Interviewer: The target is a DUF3617 family protein from Sphingomonas: MTGRVRYAFLGVALTAAAPATLLSQIAPGLWEFSGPRNAPVRRVCLREPEVLARVEHQRRNCTQSIVRNDSITAIVDYTCPGAGFGNSKITMLTPRSMRIETQGISGEAPFAYVVQARRIGPCPAH

The starting nanobody, numbered sequentially along the chain, is: DVQLQESGGGLVQAGGSLRLSCAASGSITSFNNVGWWRQAPGKEREFVARISISGTITLADSVKGRFTISIDSAENTLALQMNRLKPEDTAVYYCFAMRGGLYWGQGTQVTVSS

Folding the sequences together gives this model.
């Protein structure tokens, strides 16, 4: 009897250690977006992981599809009716630090750039 | 390096139809976005339609219900079916693709006579 619990039961332990997806690892809080070059730094109180993907279209009514979401990389395709669309590749450097490559259309203008996003603290209480 | 080539432009009467095609040097389904842009003489360019890598279709309000965008994976082409054409649809139509950069075709003229 005991021989069968072996080792495949180690599979139960594996589920306890399974790495979370990138989007599920994003900690809530105040995140700072820096770049592209010469652009002003932006700060966002992050409650939903998808907001990292919408760098150009923050605080818009958007829908999104998750194209990829493994432990290190997420690719998000989003659409904001009346305001454009984007595609963002998010690479996790640390759980608090991401590189985001984004491109799409904002209004009538194309955009393509890279930003760095890092969590700098809790969201302001007001 | 991505090369895009449009075809299918021409002269058509108002109310008529045209089908534009765009051939790509790379796999058309590998781009984050592919679509159509247009520019009328003396005007700024205008977004027309796109298909995203996830298959999401976005159409400009001015063409909704009249234009249809599609991909033919077997032919590796992007198409724009334009129905119920109006004189205000007269423009040079450009294919575009996005992947790490923005790529444009040379354009094809569409002229809609009243």
């Amino acid at each position: 009897m005991t021989g069968r619990v072996r080792y495949a039961f180690l599979g139960v332990a594996l589920t306890a250690a399974a790495p979370a997806t990138l989007l599920s690892q994003i900690a809530p809080g105040l995140w700072e977006f820096s770049g592209p070059r010469n652009a002003p730094v932006r700060r966002v109180c992050l409650r939903e992981p998808e907001v990292l993907a919408r760098v150009e279209h923050q605080r818009r009514n958007c829908t999104q599809s998750i194209v990829r979401n493994d432990s290190i990389t997420a690719i998000v395709d989003y659409t904001c009716p009346g305001a454009g669309f984007g595609n963002s590749k998010i690479t996790m450097l640390t759980p608090r630090s991401m590189r985001i490559e984004t491109q799409g259309i904002s209004g009538e203008a194309p955009f393509a750039y890279v930003v760095q996003a890092r969590r700098i603290g809790p969201c302001p209480a007001h | 390096d991505v090369q895009l080539q449009e075809s299918g432009g021409g002269l058509v009467q108002a109310g008529g139809s045209l089908r534009l095609s765009c051939a790509a040097s790379g796999s058309i389904t590998s781009f984050n976005n592919v679509g159509w842009w247009r520019q009328a003489p003396g005007k700024e360019r205008e977004f027309v339609a796109r298909i995203s890598i996830s298959g999401t279709i976005t159409l400009a309000d001015s063409v909704k219900g009249r234009f249809t965008i599609s991909i033919d994976s077997a032919e590796n082409t992007l198409a724009l079916q334009m129905n119920r054409l109006k004189p205000e649809d007269t423009a040079v139509y450009y294919c575009f693709a996005m992947r790490g950069g923005l790529y444009w075709g040379q354009g094809t003229q569409v002229t809609v006579s009243s």

Designer: All structures and binding effects discussed here are computed predictions, not measurements.

Interviewer: The first trial is S52R+S54T, in the binder's CDR2. What happens?

Designer: Predicted binding is much weaker. Binder Ser52 and Ser54 start out hydrogen bonded to target Asp77, and the variant has no reliable placement on the target. Arginine might seem a natural partner for aspartate, but it may be too long for a spot that serine already reaches. The starting design remains the template, the best design so far, on which each trial is built.

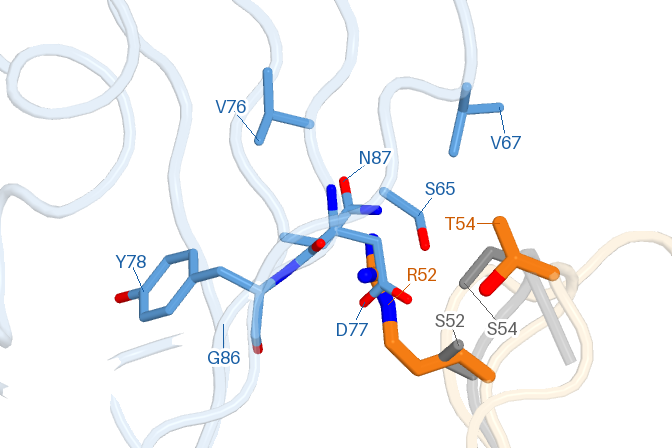
S52R+S54T laid onto the earlier pose, with old side chains gray, new ones orange, and target residues, including Ser65, Val67 and Asp77, blue. Each close-up shows one of several predicted models, with close polar atoms joined by dashes; a bond that most other predictions lack is treated as absent in the text.

Interviewer: What about N32D+S52T, spanning CDR1 and CDR2?

Designer: It is a far poorer predicted binder, with no dependable pose. In the template, binder Asn32 rests against target Asn87 while Ser52 bonds to target Asp77. The new negative charge or threonine's extra methyl could be responsible, but the trial doesn't separate them.

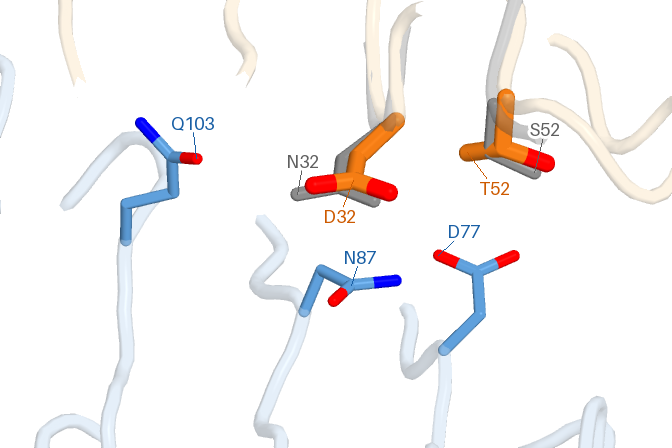
N32D+S52T laid onto the earlier pose, beside target Asp77, Asn87 and Gln103.

Interviewer: And R50P+S54R, both in CDR2?

Designer: That is predicted to be very harmful. Binder Arg50 forms a salt bridge with target Asp77, hydrogen bonds to Thr79 and lies against Phe85. Proline offers neither the charge nor the hydrogen bond donors, and binder Ser54 loses its hydroxyl too. Where the variant would sit is uncertain.

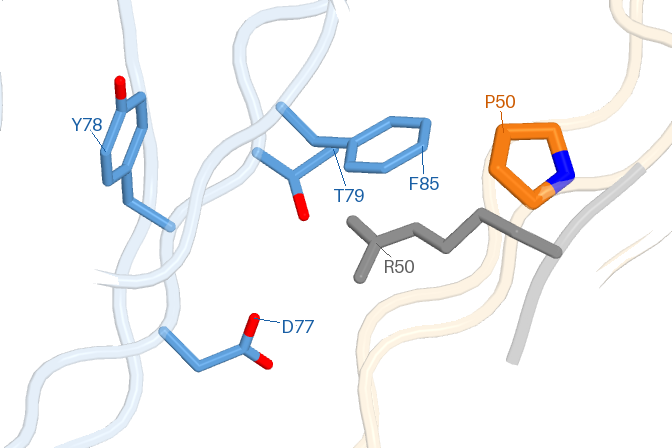
R50P laid onto the earlier pose, with target Asp77, Tyr78, Thr79 and Phe85.

Interviewer: How does S52H+S54H fare?

Designer: The modelled interaction gets much weaker, and no convincing pose emerges. Histidine can hydrogen bond, but its ring probably cannot reproduce the geometry of the serine hydroxyls at target Asp77.

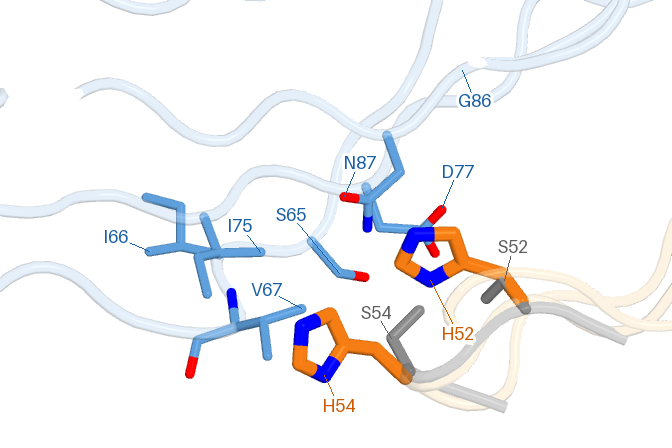
S52H+S54H laid onto the earlier pose, near target Val67, Ile75, Asp77 and Asn87.

Interviewer: What does T56V+L102I do, in CDR2 and CDR3?

Designer: Predicted binding is stronger, and this becomes the template. Binder Ile102 keeps leucine's contact with target Pro110 and also reaches Ala112, so its different branching may suit that nonpolar patch. Binder Val56, like the threonine before it, only grazes target Ser65, Asp77 and Thr79. The visible gain is at position 102, but either mutation could contribute.

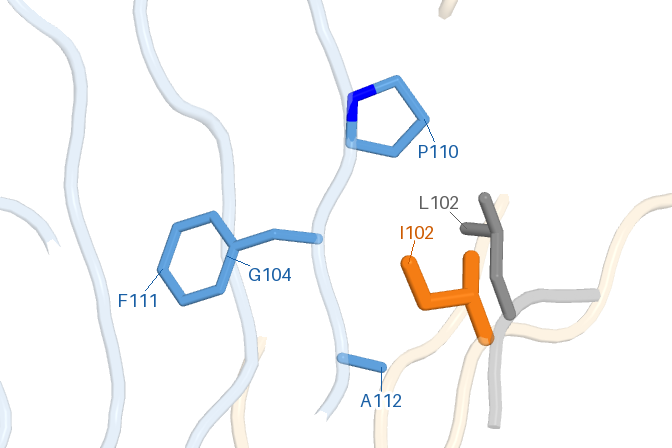
L102I with target Gly104, Pro110, Phe111 and Ala112.

Interviewer: Next is R50P+G100E, again in CDR2 and CDR3.

Designer: This is a much poorer predicted binder than the new template and cannot be placed reliably. Proline again removes the arginine that engages target Asp77, Thr79 and Phe85. Binder Gly100 only brushes target Gln103 in this template, though replacing a glycine could also restrict the loop's shape.

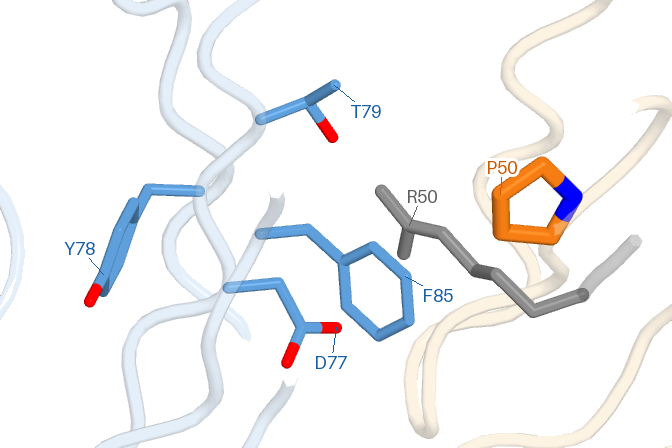
R50P with target Asp77, Tyr78, Thr79 and Phe85.

Interviewer: N33F+S52Y puts aromatic rings in CDR1 and CDR2. What follows?

Designer: Predicted binding is far weaker, despite new contacts. Binder Phe33 keeps asparagine's contact with target Phe85 and adds Gly104 and Ile105. Binder Tyr52 gives up the hydrogen bond to target Asp77 and leans on Asn87 and Gln103.

The binder also moves. Its Arg50 and Thr58 gain hydrogen bonds to the target's Tyr78 backbone and Asp77, respectively, and its Trp37 trades target Pro110 for Phe85. Meanwhile, its Asn32 leaves target Asn87, and its Phe47 loses a backbone hydrogen bond to target Glu108. The gains apparently don't repay the losses.

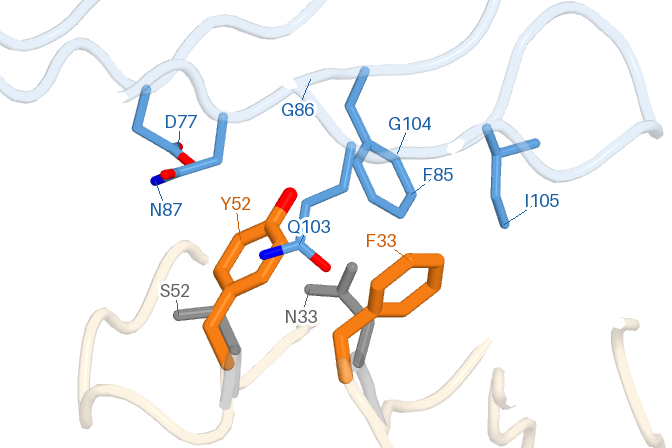
N33F+S52Y, with the old binder laid onto the new pose, near target Asp77, Phe85, Asn87, Gln103 and Ile105.

Interviewer: And N33D+I53V, in the same loops?

Designer: The pair is predicted to be very harmful. Binder Asp33 still touches target Phe85, but it brings a negative charge close to target Asp77, which suggests repulsion. Binder Val53 preserves isoleucine's contact with target Val67, while the backbone bond from binder Phe47 to target Glu108 disappears.

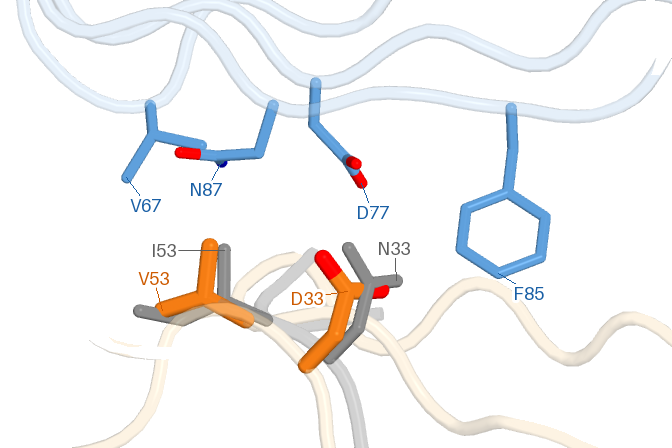
N33D+I53V with target Val67, Asp77, Phe85 and Asn87.

Interviewer: What comes of G101H+I102M, within CDR3?

Designer: The modelled interaction gets weaker. Binder His101 only skims target Gln103, as glycine does. Binder Met102 holds on to target Pro110 but not Ala112, and binder Ile53 loses target Val67. Flexible methionine may fit less snugly than isoleucine, although the histidine could matter too.

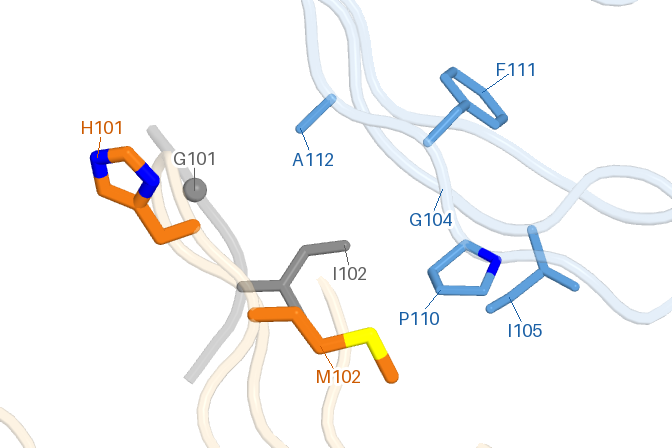
G101H+I102M near target Ile105, Pro110 and Ala112.

Interviewer: How about S52R+G100S?

Designer: Predicted binding is much weaker, with no trustworthy pose. The hydroxyl of binder Ser52, which bonds to target Asp77, is gone, as is the glycine at the fringe of target Gln103. Arginine at 52 has now fared badly with different partners, which casts suspicion on it without isolating it.

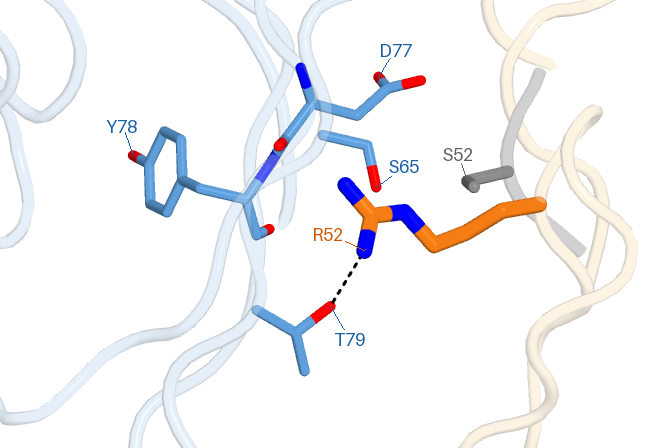
S52R with target Ser65, Asp77, Tyr78 and Thr79.

Interviewer: What happens with S54Y+M98V, in CDR2 and CDR3?

Designer: It is a better predicted binder and becomes the template. Binder Tyr54 exchanges serine's hydrogen bond to target Asp77 for packing against Val67, Ile75 and Asn87, a partly hydrophobic surface that plausibly suits a ring. Binder Val98 keeps methionine's contacts with target Gln103 and Ile105 but drops Gly104.

The pose adjusts as well. Binder Arg50 gains a hydrogen bond to the target's Tyr78 backbone, binder Val56 settles against target Ser65, and binder Asn32 shifts its packing from target Asn87 to Gln103. Binder Trp37 leaves target Pro110, and binder Phe47 loses its backbone bond to target Glu108. Neither mutation can take sole credit.

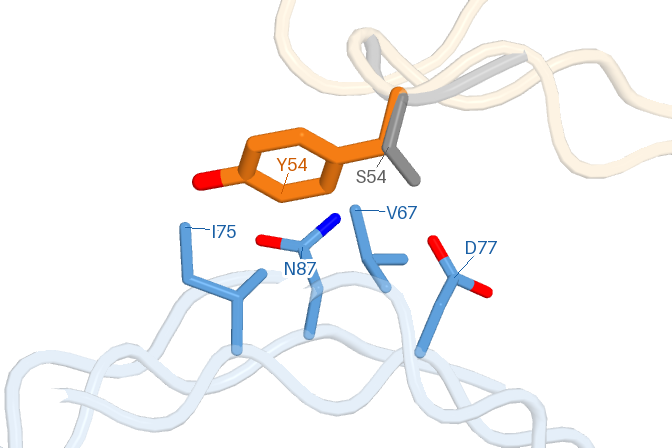
S54Y, with the old binder laid onto the new pose, beside target Val67, Ile75, Asp77 and Asn87.

Interviewer: What is the result of R50K+G101I?

Designer: The modelled interaction gets far weaker. Binder Lys50 retains the salt bridge to target Asp77 and the contact with Phe85, but lacks arginine's hydrogen bonds to Thr79 and the Tyr78 backbone. Binder position 101 hardly meets target Pro110 before or after. This suggests that arginine's broad guanidinium group supplies more than charge, although isoleucine might also strain CDR3.

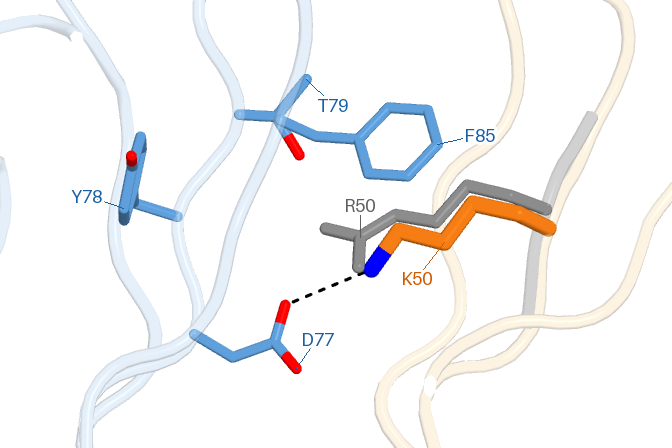
R50K with target Asp77, Tyr78, Thr79 and Phe85.

Interviewer: And S52E+G100N?

Designer: It is predicted to be very harmful, and the binding arrangement is unresolved. Glutamate would put a negative charge where binder Ser52 bonds to target Asp77. The backbone of binder Gly100 hydrogen bonds to target Gln103 in this template, and adding a side chain might disturb that.

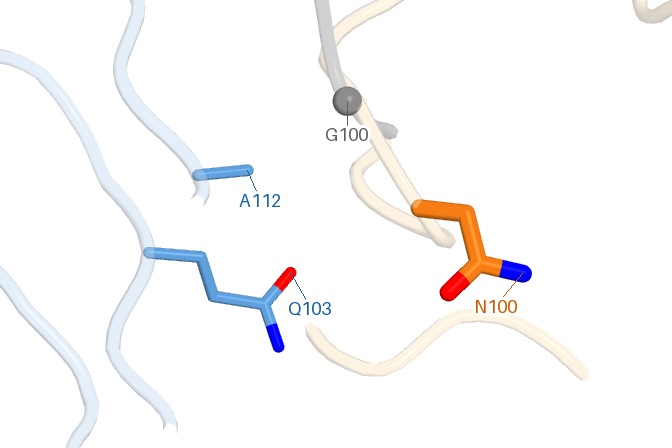
G100N with target Gln103 and Ala112.

Interviewer: How does T58P+F96R do, in CDR2 and CDR3?

Designer: Predicted binding is far weaker, without a credible pose. In the template, binder Thr58 hydrogen bonds to and nestles against target Thr79, while binder Phe96 meets target Phe85. Proline removes the hydroxyl, and arginine replaces an aromatic partner with a charge. Either could be costly.

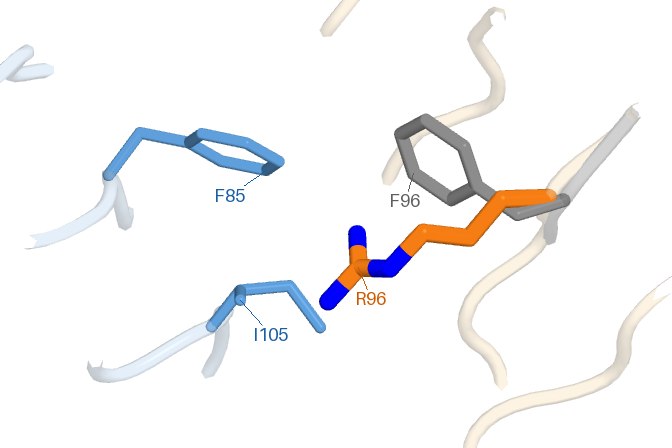
F96R laid onto the earlier pose, near target Phe85 and Ile105.

Interviewer: What about T58I+G100S?

Designer: That makes a much poorer predicted binder, whose placement is uncertain. Isoleucine is branched like threonine, but its side chain cannot hydrogen bond to target Thr79. Serine at 100 may also alter the backbone that meets target Gln103.

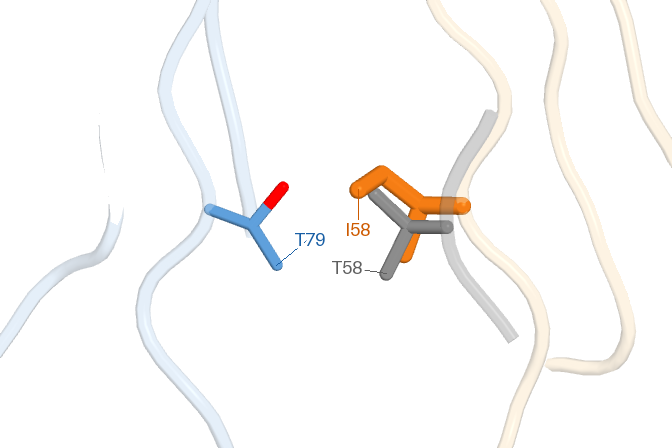
T58I beside target Thr79.

Interviewer: What does R50W+V98L give?

Designer: The modelled interaction gets much weaker, and no clear pose results. Tryptophan cannot replace arginine's salt bridge to target Asp77, and its rigid ring probably misses the bonds to Tyr78 and Thr79. Leucine enlarges the side chain facing target Gln103 and Ile105, but methionine is accommodated there earlier, so position 50 is the likelier cause.

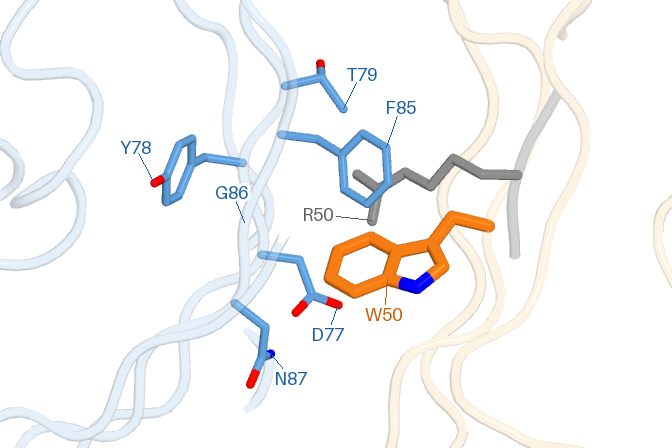
R50W near target Asp77, Tyr78, Thr79 and Phe85.

Interviewer: And R50Y+T58D?

Designer: This is predicted to be very harmful, again with no reliable pose. Binder Arg50 and Thr58 each hydrogen bond to target Thr79 in the template. Removing a positive charge and adding a negative one probably suits the strand carrying target Asp77 poorly.

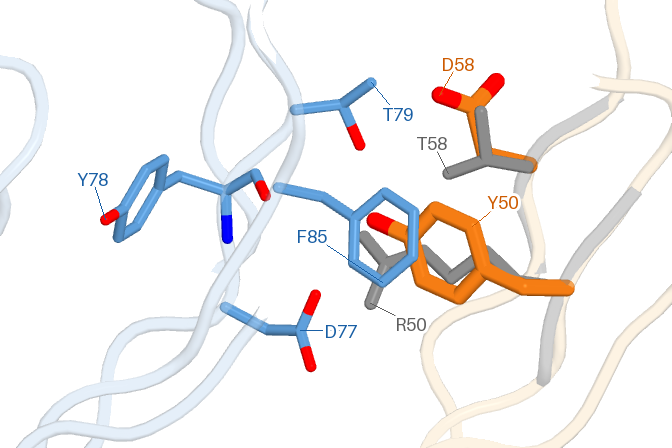
R50Y+T58D laid onto the earlier pose, with target Asp77, Tyr78, Thr79 and Phe85.

Interviewer: Which design comes out best overall?

Designer: The template carrying S54Y+T56V+M98V+L102I, a better predicted binder than the start, with a confidently modelled interface: DVQLQESGGGLVQAGGSLRLSCAASGSITSFNNVGWWRQAPGKEREFVARISIYGVITLADSVKGRFTISIDSAENTLALQMNRLKPEDTAVYYCFAVRGGIYWGQGTQVTVSS

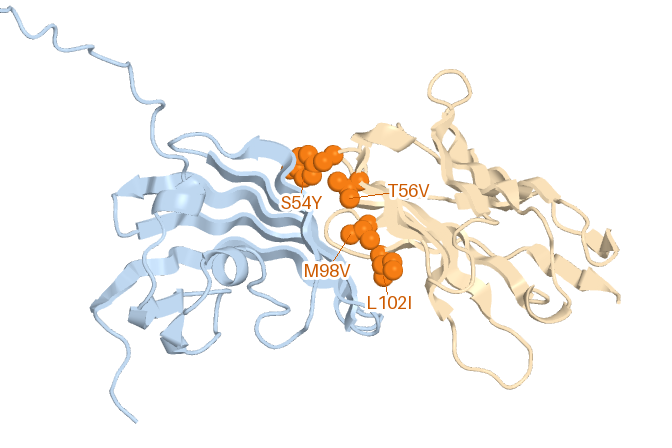
The whole final complex, with the target pale blue, the binder pale orange and the side chains of S54Y+T56V+M98V+L102I as orange spheres.

Interviewer: So what does this target want from a binder?

Designer: The predictions favor a precise polar center facing target Asp77, Tyr78 and Thr79. On the binder, that means arginine at 50 for charge and hydrogen bonding, a small serine at 52, and threonine's hydroxyl at 58. Beside them, binder Asn33 and the aromatic Phe47 and Phe96 gather around target Phe85, and flexible binder Gly100 offers its backbone to target Gln103.

Around that center, they favor hydrophobic packing: binder Tyr54 on target Val67 and Ile75, binder Val56 by target Ser65, binder Val98 on target Gln103 and Ile105, and binder Ile102, which ends up on target Ile105 and Pro110.

They disfavor acidic side chains near target Asp77, larger residues at binder position 52, and replacing the binder's Arg50 (even with lysine), Thr58, Phe96, Gly100 or Gly101. Because every trial pairs its mutations, each of these single-position preferences is an inference.